# Mutating a minibinder against RNA polymerase subunit sigma-24

The target is RNA polymerase subunit sigma-24 from an unclassified Acidobacteriota bacterium, and the sequence used may be a single domain. Sigma factors direct RNA polymerase to promoters.

Target sequence: MEFEAIARQYSGMLYRHIHRMVGNREDAQDILQDVLLLIFRKLHTFRGDASMKTWVFRIASNRAIDFIRQSRRRPTEALDEKLATKESPLAFTQRQAEIDALGHALDQLPAEQRQVVILKEIDGLTFREISEITQIPENTAKTRMYTSLRKLRDILADNPDPETPDKQEMQK

Starting minibinder, 67 residues: MINLRVAVLMHLFSNDPELYRRLEEVVAEAQAKGNATSGEVLDALMDVIEEDIDNDDDDDDRRRRRR

The two are predicted to dock like this:
């Protein structure tokens, strides 16, 4: 498969993964460029032992993890400002607040936990594919997913909006 | 969906329409009863999500039929 076709097919998906991992548009764009260059350089070594999808996601996700561990992230910004042009003004505002809060909550997860959550629920990968990408056993990936989601729930609970809609709605 | 915490958790699953619908049912039941706290709703959502994870990747035809 030619590099241009791979880049066309996967760049959007890889950008979304990287952006959700690192929480900053400029960092995600820089990382995506590095990832595409690595794919280009390594494409001739690809033997089909894994699917092309899991192979490119492994490169992208490993690079994002490396970036996070080096602690060179820019401040977290709103994750979906460029994608939310098709909604009504009211729905756009509500969706943007949800996306921002999700991004901040994900940023508080350890990188390996964040990785599994994003691969599974945002990138749509199976636990088998996640196992191939992360090099951990499939059952370990499921356990990490459980642990990660419960930590995410706790993070969300520790940052309540005390003013209002939450208390009124939940009391009913 | 009514508070930001619950909405954020549900938003994570917005790309899985069947699971999302089940989560909406949990929220609707909690609203109809009117006595659930935000934490209780989150816990109920987590139960549904964890059950879905247990069933989703066991390699039967169920996984191939998700839409």
């Amino acid at each position: 498969m030619e590099f241009e076709a791979i880049a066309r097919q996967y760049s959007g998906m890889l950008y979304r993964h990287i952006h959700r991992m690192v929480g900053n548009r400029e960092d995600a764009q820089d990382i995506l460029q590095d990832v595409l260059l690595l794919i280009f350089r390594k494409l001739h070594t690809f033997r089909g032992d894994a699917s092309m999808k899991t192979w490119v996601f492994r490169i992208a996700s490993n690079r994002a993890i490396d970036f996070i561990r080096q602690s060179r992230r820019r401040p977290t910004e709103a994750l979906d400002e460029k994608l939310a042009t098709k909604e009504s003004p009211l729905a756009f505002t509500q969706r943007q607040a949800e996306i921002d809060a999700l991004g901040h909550a994900l940023d508080q997860l350890p990188a390996e936990q964040r990785q599994v959550v994003i691969l599974k629920e945002i990138d749509g990968l199976t636990f088998r594919e996640i196992s191939e990408i992360t090099q951990i056993p499939e059952n370990t990936a499921k356990t990490r997913m459980y642990t990660s989601l419960r930590k995410l729930r706790d993070i969300l609970a520790d940052n309540p909006d005390p003013e209002t809609p939450d208390k009124q709605e939940m009391q009913k | 969906m009514i508070n930001l915490r619950v909405a954020v958790l549900m938003h994570l699953f917005s790309n899985d329409p069947e699971l999302y619908r089940r989560l909406e049912e949990v929220v609707a039941e909690a609203q109809a009863k009117g006595n659930a706290t935000s934490g209780e709703v989150l816990d109920a959502l987590m139960d549904v999500i964890e059950e879905d994870i247990d069933n989703d990747d066991d390699d039967d035809d169920r996984r191939r039929r998700r839409r």

The site is mostly helical. It mixes hydrophobic target residues, such as Ile99, Leu102, Val117, Phe127, Leu149 and Leu156, with Tyr146 and the charged Glu98, Glu121, Arg150 and Arg153. The binder meets it with helices 1 and 3.

Each round mutates the parent sequence, meaning the best design so far. All structures and binding effects here are computed, and only experiments could confirm them.

1. F13W, V41T and E50D together are predicted to be strongly deleterious. In the parent sequence, Phe13 on helix 1 rests against target Glu121 and Leu149, while Glu50 on helix 3 forms a salt bridge with target Arg150. Binder Val41 makes no lasting contact. The variant cannot be placed reliably on the target and is dropped. Tryptophan may be too bulky, or aspartate too short, but the effects cannot be separated.

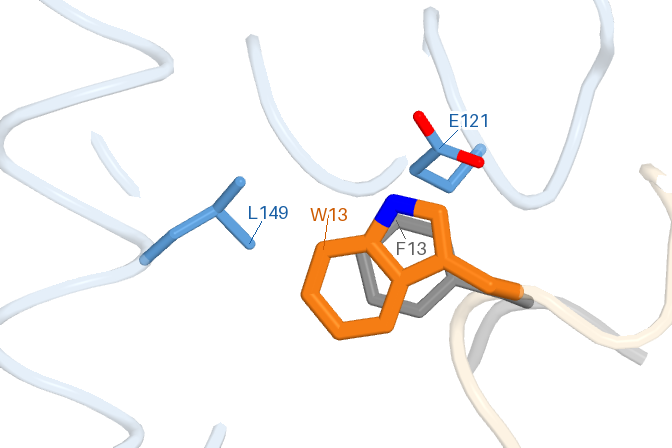
F13W beside target Glu121 and Leu149, with the old side chain gray, the new one orange and target residues blue. Here and below, any dashes link polar atoms that lie close in one sampled model; some don't hold up in repeat predictions, and the text doesn't count them.

2. With L12Q and L42R, the modelled interaction gets much weaker. Binder Leu12 normally nestles among target Leu102, Val117, Glu121 and Ile122, and binder Leu42 lies along target Arg153. No dependable binding mode emerges for the variant. Glutamine probably puts a polar amide in greasy surroundings, while arginine would bring two positive charges together. Both leucines stay.

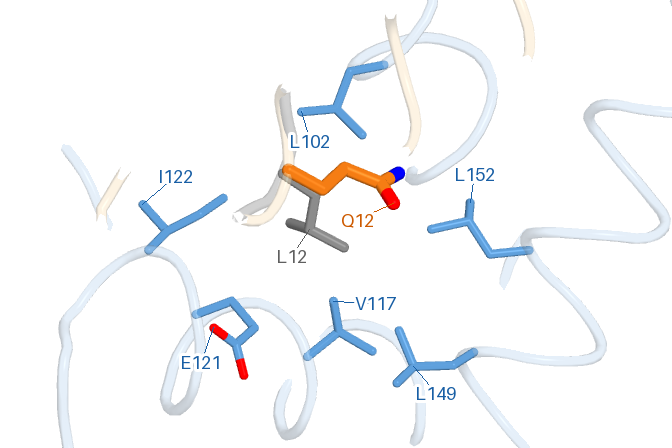
L12Q among target Leu102, Val117, Glu121 and Ile122.

3. R5P and H11L, both on helix 1, make the modelled interaction much stronger. Binder His11 touched target Ile99, whereas Leu11 also reaches Glu98 and Leu102, plausibly because a nonpolar side chain suits this patch. Binder Pro5 keeps the contact with target Leu156 but gives up arginine's hydrogen bond to the Ala157 backbone and its salt bridge with Asp166. Proline is often tolerated near the start of a helix. The binder also shifts position, and neither mutation can take sole credit. Both enter the parent sequence.

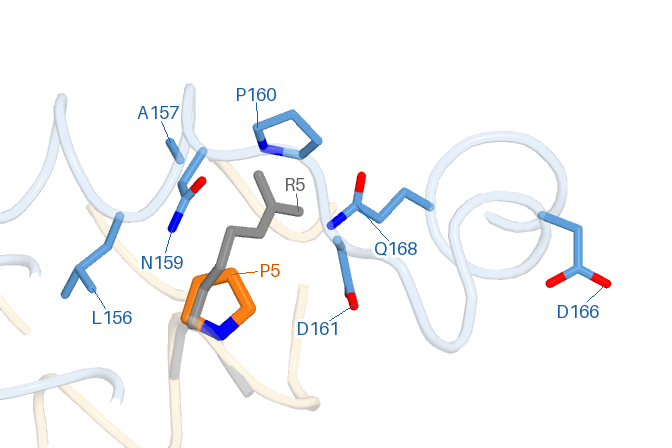
R5P near target Leu156, Ala157, Pro160 and Asp166.

4. The pair V8K and G39Q is predicted to be highly deleterious. Binder Val8 sits between target Glu98, Ala101, Leu102 and Leu156. Lysine retains only Ala101 and Leu156, and binder Leu4 and Ala7 lose hold of target Glu98, suggesting that a long, charged side chain unsettles helix 1. On helix 3, the backbone hydrogen bond from Gly39 to target Arg153 gives way to a glancing contact. Neither mutation is kept.

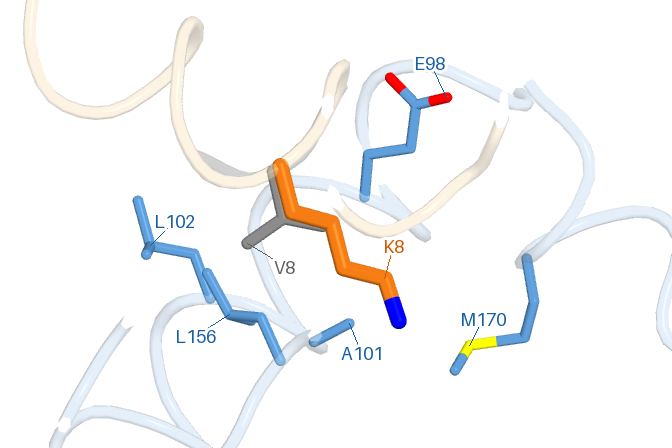
V8K with target Glu98, Ala101, Leu102 and Leu156.

5. Introducing L4I, T37F and E50P greatly weakens the modelled interaction. In the parent sequence, which is retained, Leu4 leans on target Glu98, Glu50 engages target Tyr146 and Arg150, and the loop residue Thr37 has no regular partner. The variant's placement is too uncertain to read. Proline is a reasonable suspect, since in the middle of helix 3 it would break the backbone hydrogen bonding.

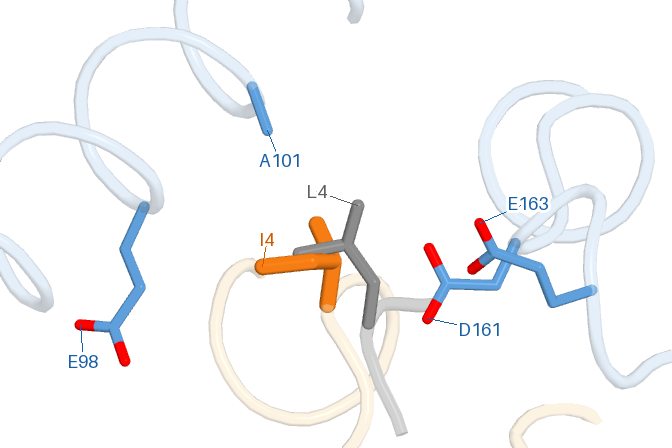
L4I next to target Glu98 and Ala101.

6. A7G with D57G is predicted to be neutral. Binder Gly7 only grazes target Glu98, against which alanine packed, while removing binder Asp57 takes a negative charge away from target Glu138. Elsewhere, binder Leu4 reaches target Ala97 and binder Asp60 pairs with target Arg128. These gains may be offset by glycine's poor helix propensity. The parent sequence is unchanged.

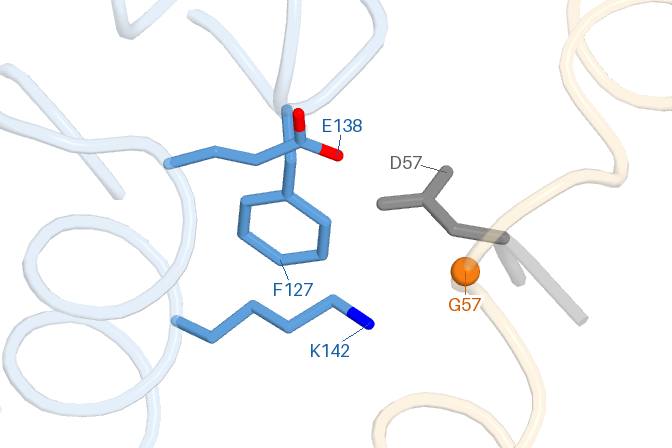
D57G alongside target Phe127, Glu138 and Lys142.

7. After L12H, N15T and I53R, the modelled interaction is far weaker. The variant has no trustworthy docked structure and is set aside. Two hydrophobic binder residues have become polar: Leu12, by target Leu102 and Val117, and Ile53, against the rings of target Phe127 and Tyr146. Losing that packing seems a likelier cause than changing the binder's loop residue Asn15, which only brushes target Glu121 and Ile122.

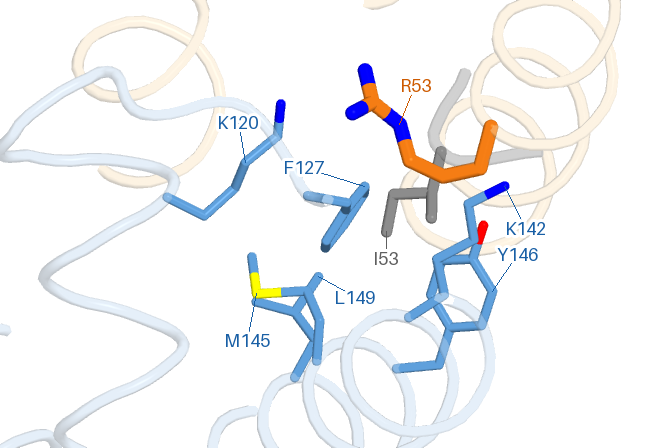
I53R among target Phe127, Lys142, Met145 and Tyr146.

8. A7S, N35D and I49L leave the modelled interaction about the same. Binder Ser7 adds a hydrogen bond to target Glu98. On helix 3, Leu49 settles against target Leu149 and Ile53 gains target Met145, while the binder's loop position 35 stays out of contact. The extra contacts bring no clear predicted gain, perhaps partly because an exposed hydrogen bond merely replaces one with water. None of these mutations is carried forward.

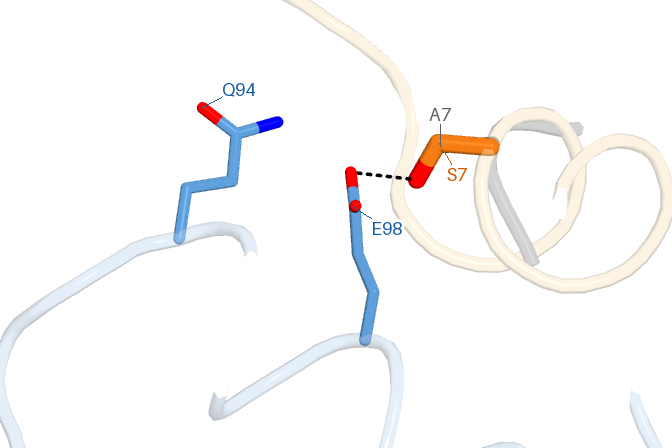
A7S beside target Gln94 and Glu98.

9. Combining A7F, S14T and E50D is predicted to be severely deleterious. Despite its size, binder Phe7 hardly meets target Glu98, so the ring may not fit where alanine did. Binder Asp50 preserves both the packing against target Tyr146 and the salt bridge with Arg150, and binder position 14 has no stable contact before or after. These small differences do not account for so large a loss. The parent sequence stands.

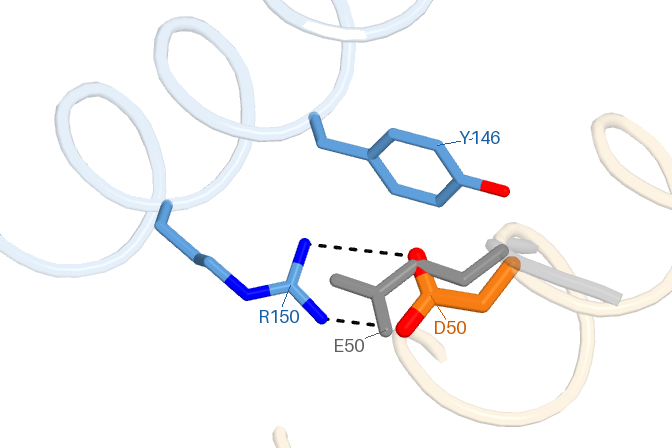
E50D with target Tyr146 and Arg150.

10. When V8Y and L11W are made together, the modelled interaction gets much weaker. Binder Val8 and Leu11 lie a turn apart on helix 1, and both press on target Glu98 and Leu102. Two large aromatic rings probably overfill this shared space, although the variant yields no reliable complex in which to check. It is discarded.

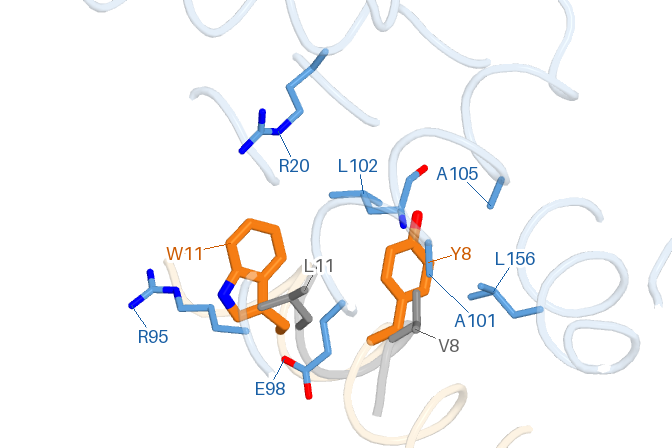
V8Y and L11W near target Glu98, Ala101, Leu102 and Leu156.

11. The predicted effect of G39Q and D54Y is neutral. Binder Gln39 again loses the backbone hydrogen bond to target Arg153, and binder position 54 trades a hydrogen bond to target Tyr146 for packing against Lys142. Helix 3 seems to compensate: Met46 and Glu50 form new interactions with target Tyr146, though Glu50 lets go of target Arg150. The parent sequence stays, and the tolerance of G39Q here points to V8K as the likelier problem in round 4.

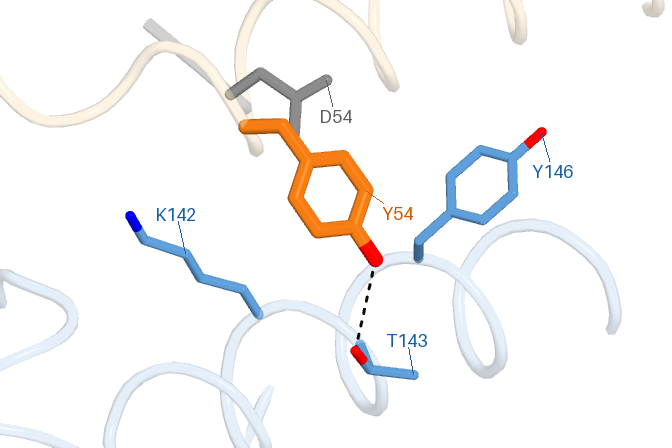
D54Y next to target Lys142, Thr143 and Tyr146.

12. G39S and D61Y, both on helix 3, are predicted to be beneficial. Binder Ser39 keeps the backbone hydrogen bond to target Arg153 and adds one through its hydroxyl. Binder Tyr61 lies against target Thr126, where aspartate had no steady partner, and binder Asp58 now meets Thr126 too. The added hydrogen bond, the wider packing or both could explain the gain. This variant becomes the parent sequence.

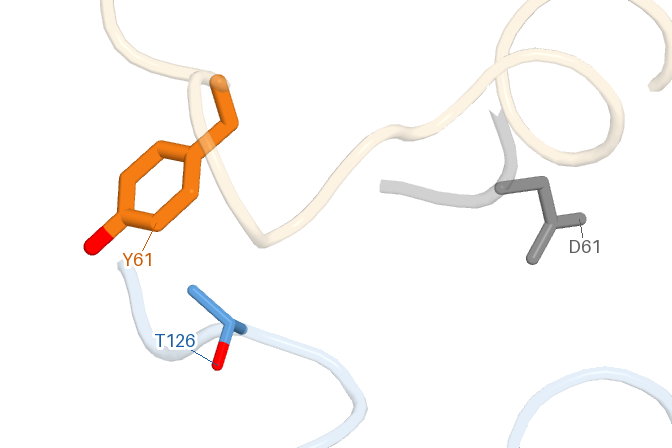
D61Y beside target Thr126.

13. With F13K, D59E and Y61L, the modelled interaction becomes far weaker. Binder Lys13 forms a salt bridge with target Glu121 but loses phenylalanine's contact with Leu149. Binder Leu61 no longer holds target Thr126, and binder Glu59 remains unengaged. The whole binder shifts, losing the backbone hydrogen bond from its Ser39 to target Arg153. A new charge pair appears to be poor compensation for lost aromatic packing, and the mutations are rejected.

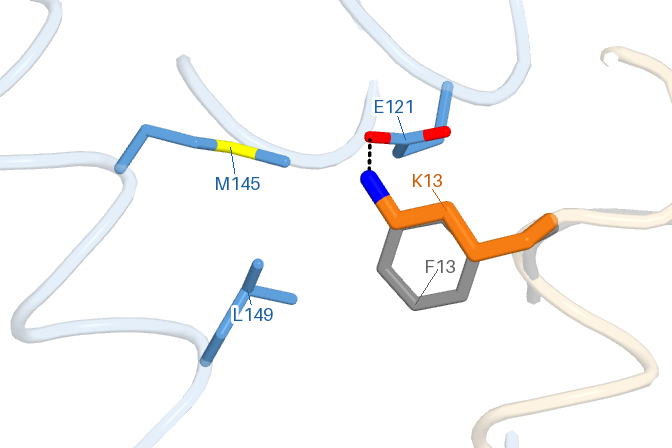
F13K with target Glu121, Met145 and Leu149.

14. V8A, S38D and E50R strengthen the modelled interaction. Binder Ala8 touches only target Leu156, yet its neighbours Leu4 and Leu12 pick up target Ala97 and Leu102 respectively, as though the smaller side chain lets helix 1 seat better. Binder Arg50 still rests on target Tyr146, now joined by binder Met46, and the salt bridge with target Arg150 proves dispensable in this combination. Binder Asp38 has no consistent contact. All three mutations join the parent sequence, with their individual contributions unresolved.

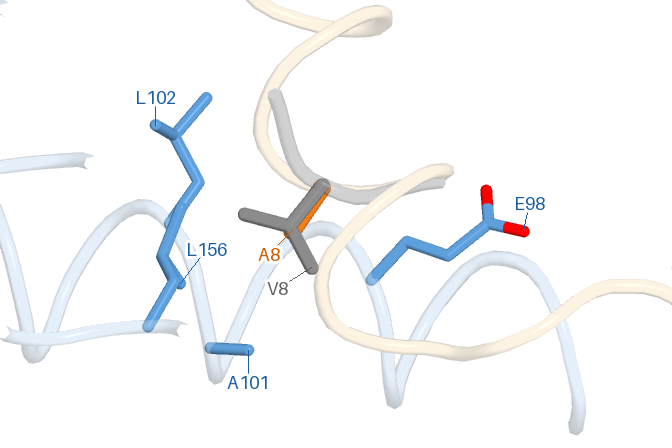
V8A among target Glu98, Ala101, Leu102 and Leu156.

15. L42Y plus D57Y is predicted to be strongly deleterious. Binder Leu42 lay against target Arg153 and Ala157. Tyrosine keeps the former and hydrogen bonds to the backbone of target Leu149, but the binder moves. Despite some new contacts, its Leu4 leaves target Ala97, its Pro5 leaves target Pro160, and its Ser39 loses the backbone bond to Arg153. As binder Tyr57 finds no partner, bulk at position 42 is the more plausible cause. The variant is dropped.

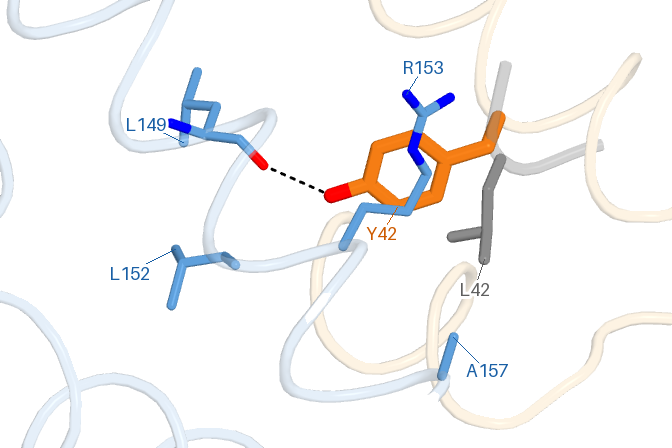
L42Y near target Leu149, Leu152, Arg153 and Ala157.

16. L4I, L12Y and R64F give a much weaker modelled interaction. In the parent sequence, Leu4 covers target Ala97, Glu98 and Ala101, Leu12 fits against target Leu102, Val117 and Glu121, and Arg64 lies outside the interface. The variant cannot be positioned with confidence and is not kept. Tyrosine may be too large or polar for position 12, but L4I also featured in round 5 and could share the blame.

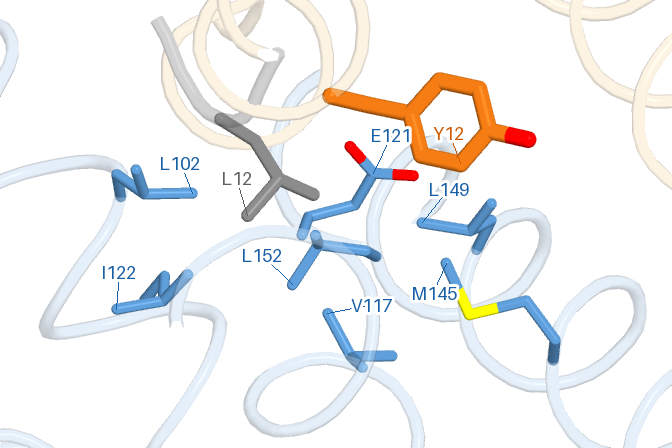
L12Y with target Leu102, Val117, Glu121 and Leu149.

17. F13R and R50Y are predicted to be highly deleterious. Like lysine before it, binder Arg13 pairs with target Glu121 at the expense of Leu149, again suggesting that this position needs hydrophobic packing. Binder Tyr50 stays on target Tyr146, but binder Met46 loses both Tyr146 and Arg150. A new salt bridge between binder Asp57 and target Lys142 does not rescue the variant, so the parent sequence holds.

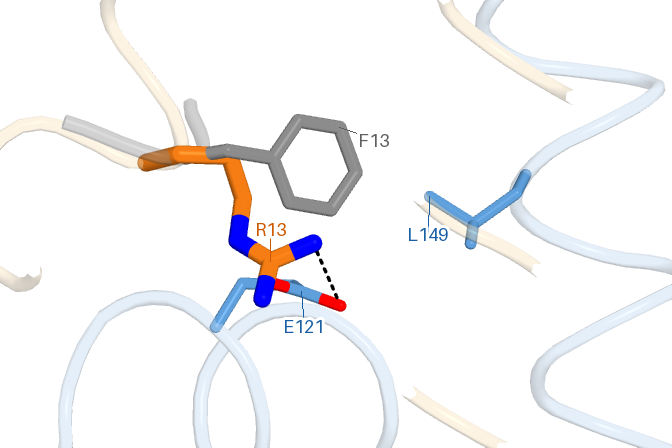
F13R beside target Glu121 and Leu149.

18. L11H, S39G and R50E restore three starting residues, and the modelled interaction gets weaker. Binder His11 keeps target Ile99 and Leu102 but loses Glu98, and binder Gly39 no longer bonds to target Arg153. Binder Glu50 regains its salt bridge with target Arg150, while binder Met46 slips off target Tyr146. The result supports Leu11, Ser39 and Arg50 as a group, and they remain in the binder.

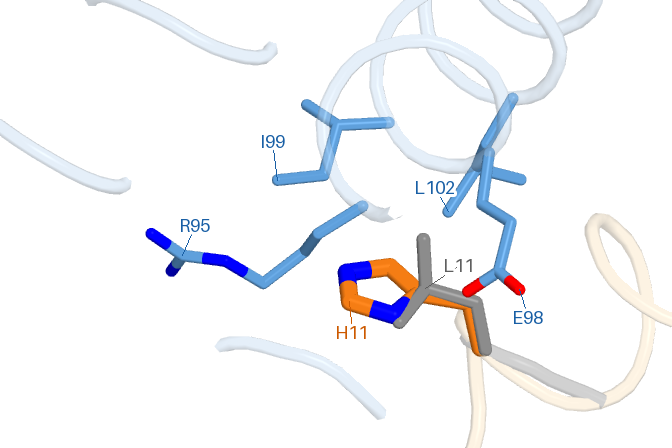
L11H alongside target Arg95, Glu98, Ile99 and Leu102.

The best design overall comes from round 14. It carries R5P, V8A, H11L, S38D, G39S, E50R and D61Y, its interface is modelled with confidence, and its predicted interaction is much stronger than that of the starting design.

Final sequence: MINLPVAALMLLFSNDPELYRRLEEVVAEAQAKGNATDSEVLDALMDVIREDIDNDDDDDYRRRRRR

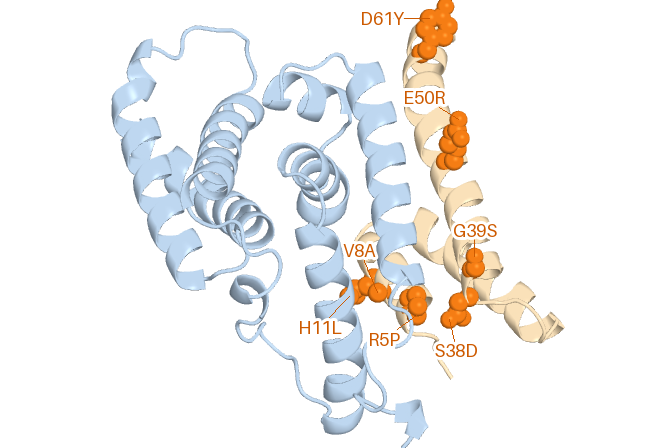
The final complex, with the target pale blue, the binder pale orange and side chains that differ from the start as orange spheres.

Against this target, the predictions favor a hydrophobic face of moderate bulk on binder helix 1. Leu4 covers target Ala97, Glu98 and Ala101, Leu11 and Leu12 flank target Leu102, and Phe13 spans target Glu121 and Leu149. Binder Pro5, Ala8 and Leu9 gather around target Leu156, and small side chains appear to suit positions 7 and 8.

On binder helix 3, they favor surrounding target Arg153 with a small hydrogen bonding residue at 39, leucine at 42 and an acid at 43. Binder Met46 and Ile53 supply nonpolar packing around target Phe127, Tyr146 and Leu149, while Arg50 lies against Tyr146 without needing a salt bridge.

The predictions disfavor polar or aromatic replacements for binder Leu12, positive charge at 13 even when it pairs with target Glu121, bulky residues at 8 and 42, and proline within helix 3. Because every mutation came with others, these preferences are inferences. Together they favor keeping the close hydrophobic fit and adding polar contacts only where they leave it intact.